The target was an SDR family NAD(P)-dependent oxidoreductase from Streptomyces, possibly a single domain of it. Its site comprised a β-strand, the glycine-rich loop that follows it, and hydrophobic surfaces on two flanking helices.

Target sequence: MTGPNGRVVLITGASSGIGAATARVLAQRGMRVVVNYLTNTEAAQGVVADIEAAGGRAMAVQADVREVSAVEDMVGQVRAA

Starting 66-residue minibinder: MVELPEEIKKDIGVSEVPEVDEDMVIIFIDRKGGKVYLYKDKEVKLVGKYKDDKLDYDDLIKKILN

Co-folded model of the target and the binder:
């Protein structure tokens, strides 16, 4: 049985907009959130910092999800953390 | 690898998704169409539409935890 505290949620394009809003909400609900972004490292790190300041768990991962190997690498990176 | 249906490939630009552990799900955002897709249990499906960065998060969470 997997409750929110055992769930890992990877969100594409999560450095801004609806992606960032979703990341914050899901982390507040106890999920571990992976903030995927393509270019804006500072924005992605800001989302992670906000989540952590509120007591949540998050990490930022840079990947171009249009590339299949990048998605595989990202999943592997998350699994290792 | 799980190949995505053609209509979803067009929306998010992703062709295939690796199999992931049961505790992981992936949310794909289609910003052009305002759609949110969930990859869970080797399937991808439309789970929400958003406008002005607003989404029914309670419904999304229910689908994630289902």
């Amino acid at each position: 049985m997997t409750g929110p505290n055992g769930r890992v949620v990877l969100i594409t394009g999560a450095s801004s907009g609806i992606g960032a809003a979703t990341a914050r909400v899901l982390a507040q609900r106890g999920m571990r959130v992976v903030v995927n972004y393509l270019t804006n490292t500072e924005a992605a790190q800001g989302v992670v910092a906000d989540i952590e300041a509120a007591g949540g768990r998050a990490m930022a991962v840079q990947a171009d999800v249009r590339e299949v190997s990048a998605v595989e690498d990202m999943v592997g990176q998350v699994r290792a953390a | 690898m799980v190949e995505l249906p053609e209509e979803i490939k067009k929306d998010i630009g992703v062709s295939e998704v690796p199999e992931v552990d049961e505790d992981m799900v992936i949310i794909f955002i289609d910003r052009k169409g305002g759609k949110v897709y969930l990859y869970k249990d080797k399937e991808v499906k439309l789970v929400g539409k958003y406008k002005d960065d607003k989404l029914d998060y309670d419904d999304l969470i229910k689908k994630i935890l289902n």

All structures and effects on binding were computed, not measured. Each variant was compared with the baseline, the best design up to that point. Target residues are labelled as such, and all others belong to the binder.

The first variant combined E22D, R31N and I64M. Loop residue E22 made a backbone hydrogen bond to target R7, loop residue R31 bonded to the backbone of target G13 and S16, and I64 in helix 2 touched target R7, L26 and M31. The combination was predicted to be deleterious. D22 kept its bond and M64 exchanged target R7 for target V9, but N31 lost both bonds, probably because asparagine was too short.

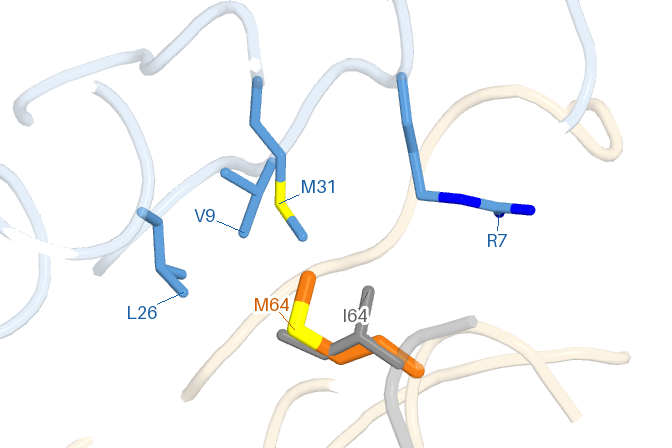
I64M beside target R7, V9, L26 and M31, with the old side chain gray, the new one orange and target residues blue. Each close-up shows one of several predicted models, with close polar atoms joined by dashes; the text goes by what most predictions agree on, which may be fewer bonds.

V25L and I61L altered a strand 1 valine lying against target V9 and a helix 2 isoleucine contacting target L26, R29 and M31. Together they were predicted to destabilize the complex. L25 added target R7, but L61 and L65 both lost target M31, suggesting that the altered branching disturbed the helix's fit.

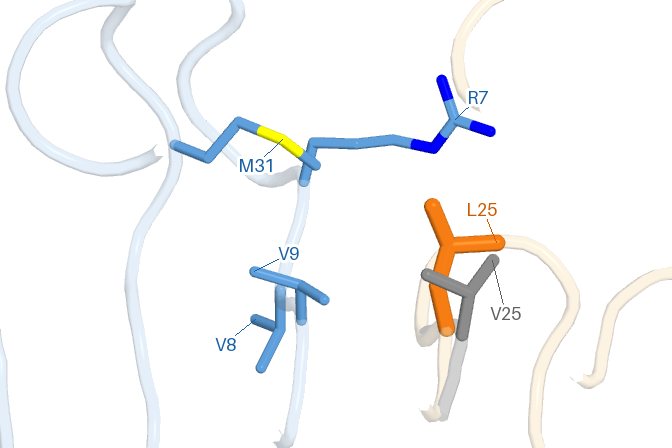
V25L with target R7, V8, V9 and M31.

In the loop before strand 1, V20I and D21P replaced a valine touching target V75 and an aspartate forming a salt bridge with target R79. The pair was predicted to be beneficial and entered the baseline. I20 only grazed target V75, while P21 rested against target V75 and R79, and M1 and P18 gained target V68. Proline's nonpolar ring and restricted backbone may have outweighed the lost salt bridge.

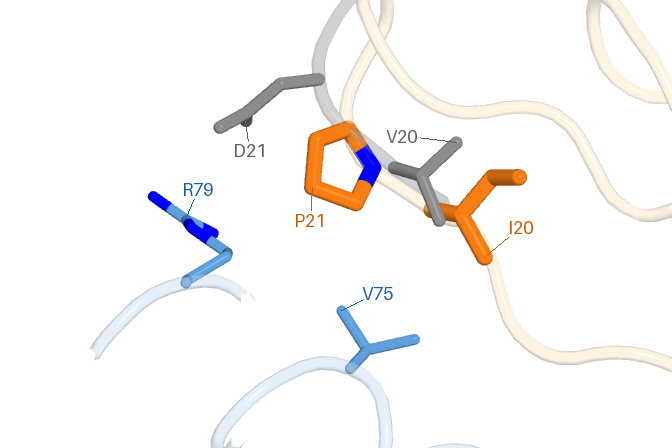
D21P and V20I with target V75 and R79.

L55I, Y57L and L65A lay in and before helix 2, where L55 brushed target I18 and T22, Y57 covered target T22 and V25, and L65 met target M31. This variant was predicted to be strongly deleterious. I55 made no stable contact, L57 retained only target V25, and A65 lost target M31. Hydrogen bonds from R31 and D53 also disappeared, so the smaller side chains may have loosened this whole flank.

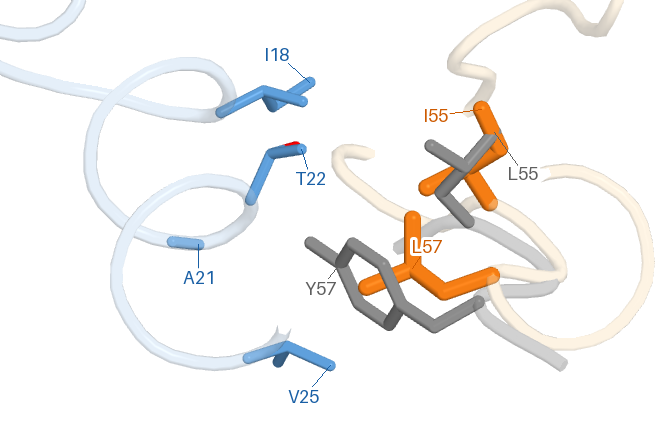
Y57L and L55I with target I18, A21, T22 and V25.

L55I was also combined with Y50Q and L65I. Loop residue Y50 had lain against target I18, which L55 touched lightly, and L65 against target M31. The replacements were predicted to destabilize the complex. I55 engaged target I18 and I65 kept its contact, but Q50 scarcely reached target I18. Removing aromatic cover from that hydrophobic side chain was a plausible cause.

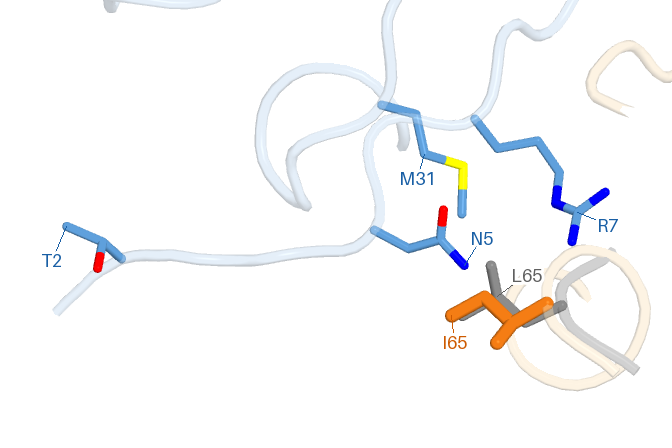
L65I with target T2, N5, R7 and M31.

M24P, V25A and I26T changed strand 1, where M24 touched target V8, V75 and V78, V25 target V9, and I26 target L10. Their effect was predicted to be deleterious. Although P24 added target L10 and R79 and A25 kept its contacts, T26 made only glancing ones, and D23 lost its backbone pairing with target V8. Proline may have distorted the strand, and polar threonine probably suited its greasy surroundings poorly.

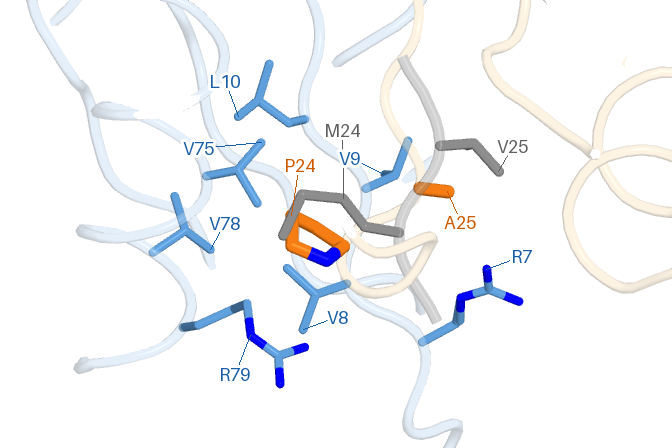
M24P and V25A with target V8, V9, L10, V75, V78 and R79.

P18A and F28Y replaced a loop proline resting on target V68, V71 and E72 and a strand 1 phenylalanine against target T12. The pair was predicted to destabilize the complex. Y28 kept its contact, but A18 lost target V68 and V14 lost target V65, suggesting that proline had helped position the loop.

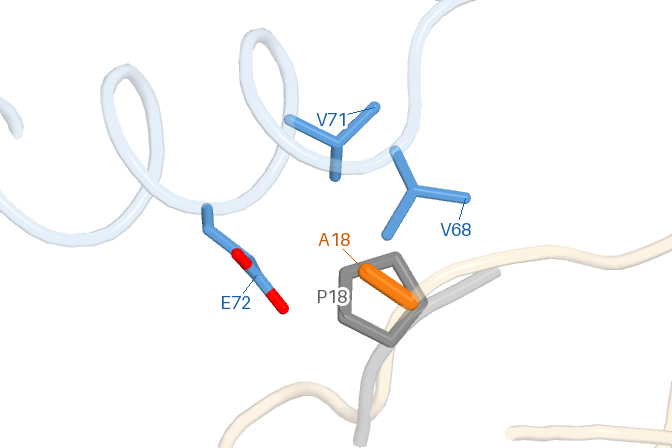
P18A with target V68, V71 and E72.

The next variant carried I27F and D53N. I27 in strand 1 touched target V9 and I11, while loop residue D53 lay against target G17 and I18, bonding to the latter's backbone. The changes were predicted to be deleterious. All these interactions persisted and F27 added target L26, so the contacts did not explain the result.

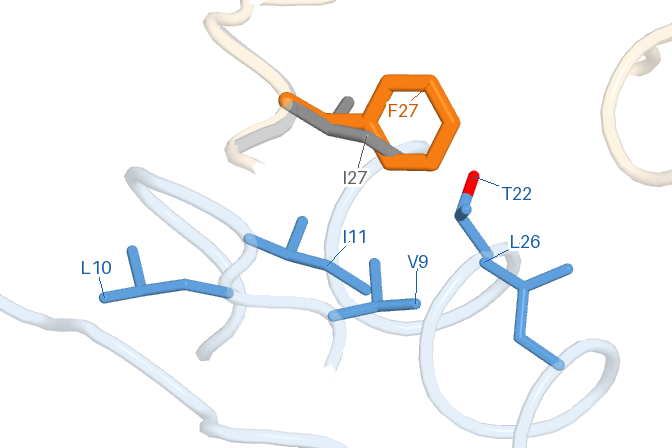
I27F with target V9, L10, I11, T22 and L26.

P18I, I26T and F28Y revisited the proline on target V68, V71 and E72 and the strand residues on target L10 and T12. They were predicted to destabilize the complex markedly. Isoleucine at position 18 retained only target V71, whereas T26 and Y28 kept their partners. Loss of the proline again offered a reason, although the added strand hydroxyls may have contributed.

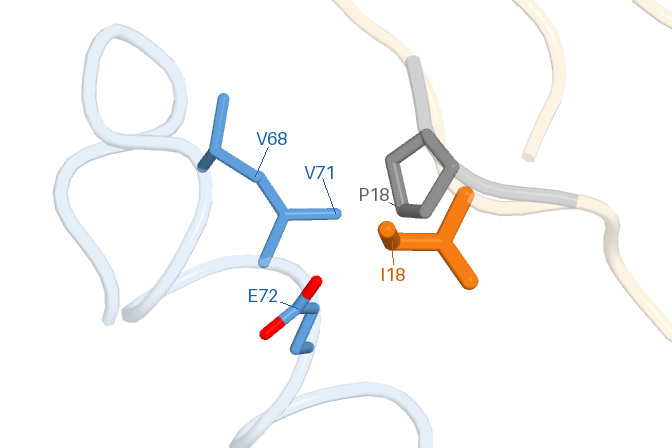
P18I with target V68, V71 and E72.

R31E and D58Y replaced the arginine bonded to target G13 and S16 and a helix 2 aspartate paired with target R29. A deleterious effect was predicted. E31 only skimmed the target loop, Y58 found no lasting partner, and D53 lost its hydrogen bond. The missing bonds and salt bridge were the likely cost.

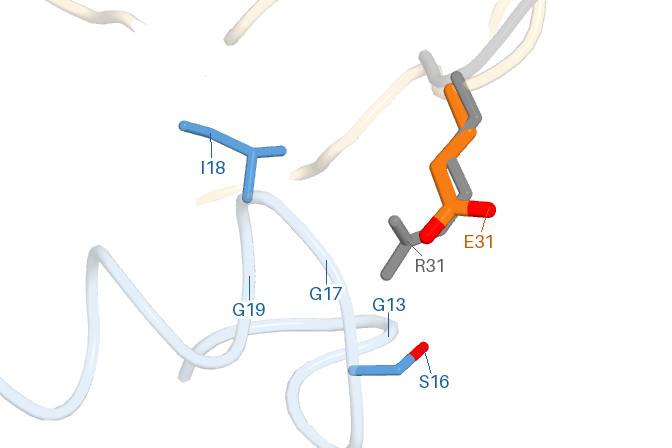
R31E with target G13, S16, G17, I18 and G19.

I8L, E16K and Y57F involved a helix 1 residue without stable target contact, a loop residue grazing target V68, and the tyrosine on target T22 and V25. This variant was predicted to stabilize the complex and became the baseline. L8 and K16 gained no contacts, but F57 spanned target I18, A21, T22 and V25. Without its hydroxyl, the ring may have settled better on this largely nonpolar patch, although its contribution was not isolated.

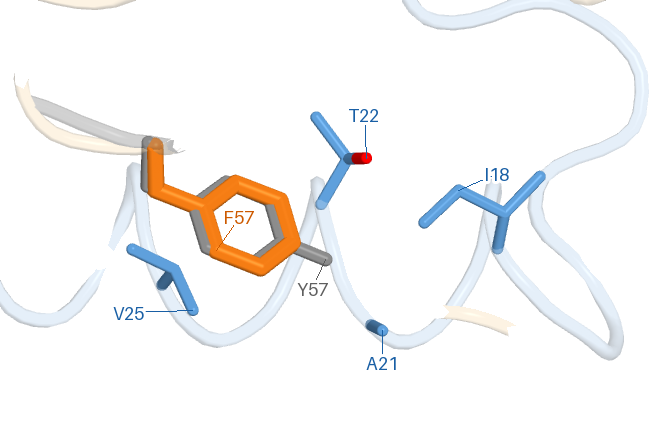
Y57F with target I18, A21, T22 and V25.

V25I, I26L and I27V were conservative replacements in strand 1, where V25 now touched target R7 and V9, I26 target L10, and I27 target V9 and I11. The set was predicted to be deleterious. I25 and L26 kept their partners, but V27 lost target V9 and one bond to target T12, and D23 no longer paired with target V8. Valine may have underfilled the space at position 27.

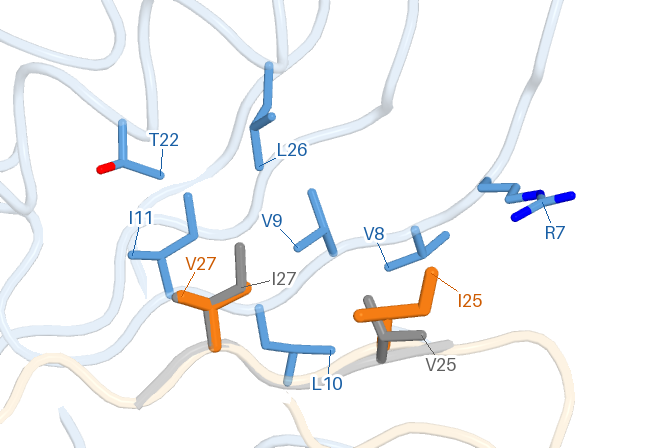
I27V and V25I with target R7, V9, L10 and I11.

M1L, L4A and V44I altered the N-terminal methionine on target V68 and two residues lacking stable target contacts, in the opening loop and strand 3. They were predicted to be beneficial and were carried forward. L1 stayed on target V68, which P18 regained after losing it in the preceding baseline, while A4 and I44 remained unengaged. These small contact changes left the benefit largely unexplained.

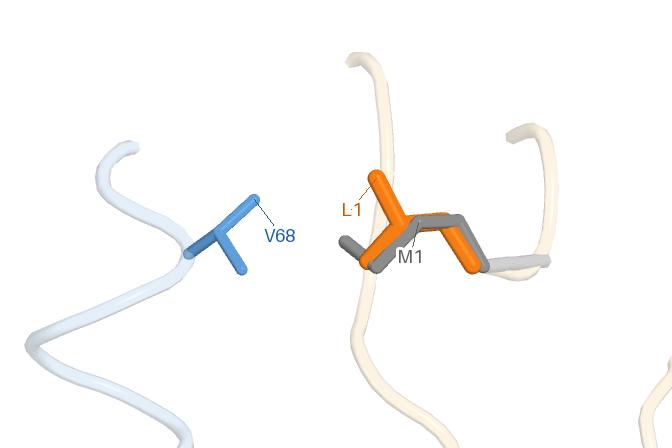
M1L with target V68.

D23N, I27A and D53S affected the loop residue paired with target V8, the isoleucine on target V9 and I11, and the aspartate on target G17 and I18. This combination was predicted to destabilize the complex. Backbone pairing survived, but A27 lost both side-chain contacts and S53 merely brushed target I18, suggesting that pairing could not substitute for side-chain fit.

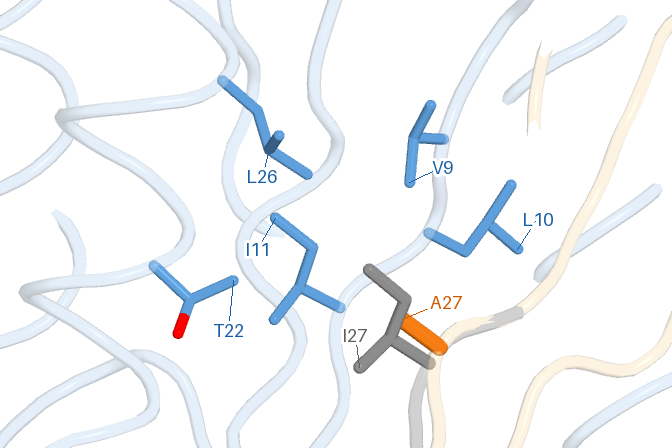
I27A with target V9, L10, I11, T22 and L26.

D23E and M24L changed the aspartate paired with target V8 and the methionine touching target V8, V75, V78 and R79. The pair was predicted to be neutral and was not retained. E23 preserved the pairing, and L24 kept only target V8 and V75, which apparently sufficed.

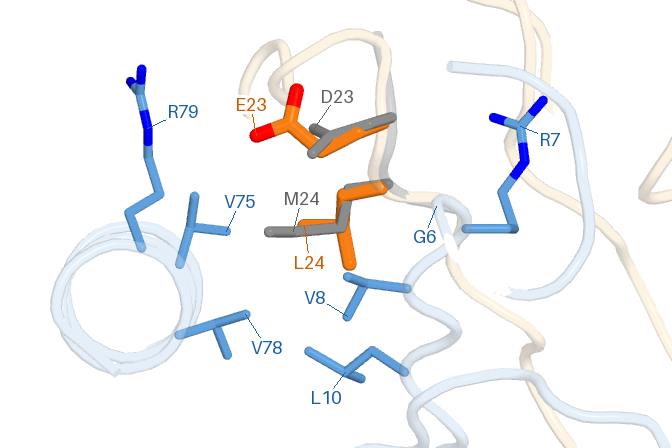
M24L and D23E with target R7, V8, V75, V78 and R79.

R31Q, D53G and F57L replaced the two residues bonded to the backbone around the target's glycine-rich loop, along with the ring covering target I18, A21, T22 and V25. The variant was predicted to be deleterious. Q31 bonded to target G13, S16 and I18, but G53 lost contact and L57 held only target V25, making these two losses the likelier cause.

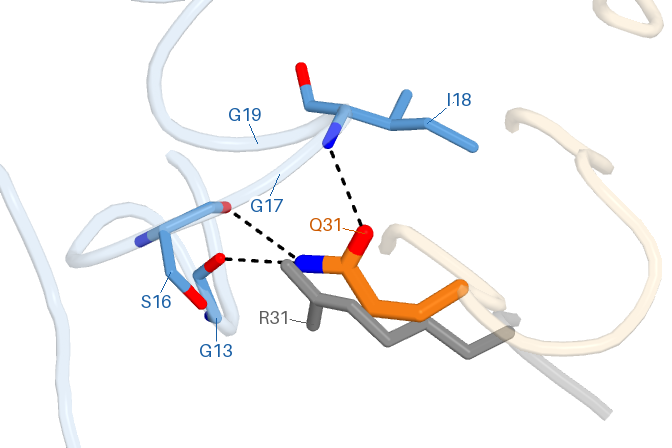
R31Q with target G13, S16, G17, I18 and G19.

The best design thus carried M1L, L4A, I8L, E16K, V20I, D21P, V44I and Y57F, which together were predicted to stabilize the complex greatly relative to the start. Its interface was modelled with confidence.

Final sequence: LVEAPEELKKDIGVSKVPEIPEDMVIIFIDRKGGKVYLYKDKEIKLVGKYKDDKLDFDDLIKKILN

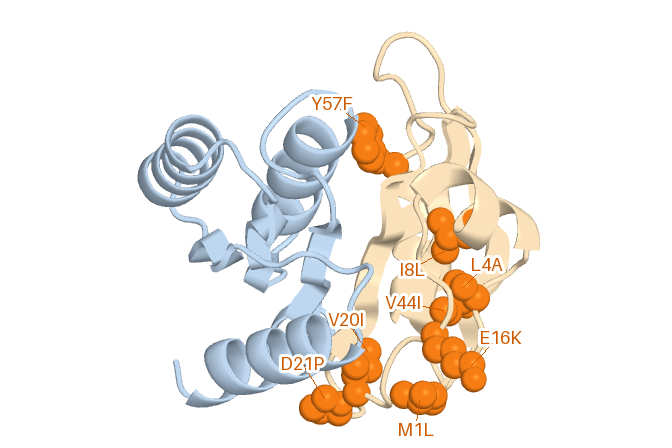
The final complex, with the target pale blue, the binder pale orange and side chains that differ from the start as orange spheres.

Because replacements always came in groups, preferences at single positions remained inferences. The predictions favored a binder strand pairing with target V8, L10 and T12 through positions 23, 25 and 27, with hydrophobic side chains from 24 to 29. Methionine or leucine served at 24 and isoleucine fared best at 26 and 27, whereas variants introducing proline, alanine or hydroxyl groups into the strand fared worse.

On one flank, the predictions favored prolines at 18 and 21 against the helix bearing target V68 to R79. On the other, they favored aromatic rings at 50 and 57, particularly F57, and large aliphatic residues at 61, 64 and 65 around target L26 and M31. R31 and D53 bonding to the target backbone, and D58 pairing with target R29, completed the interface. The predictions argued against removing the proline at 18, placing leucine at 57, or giving up these polar anchors.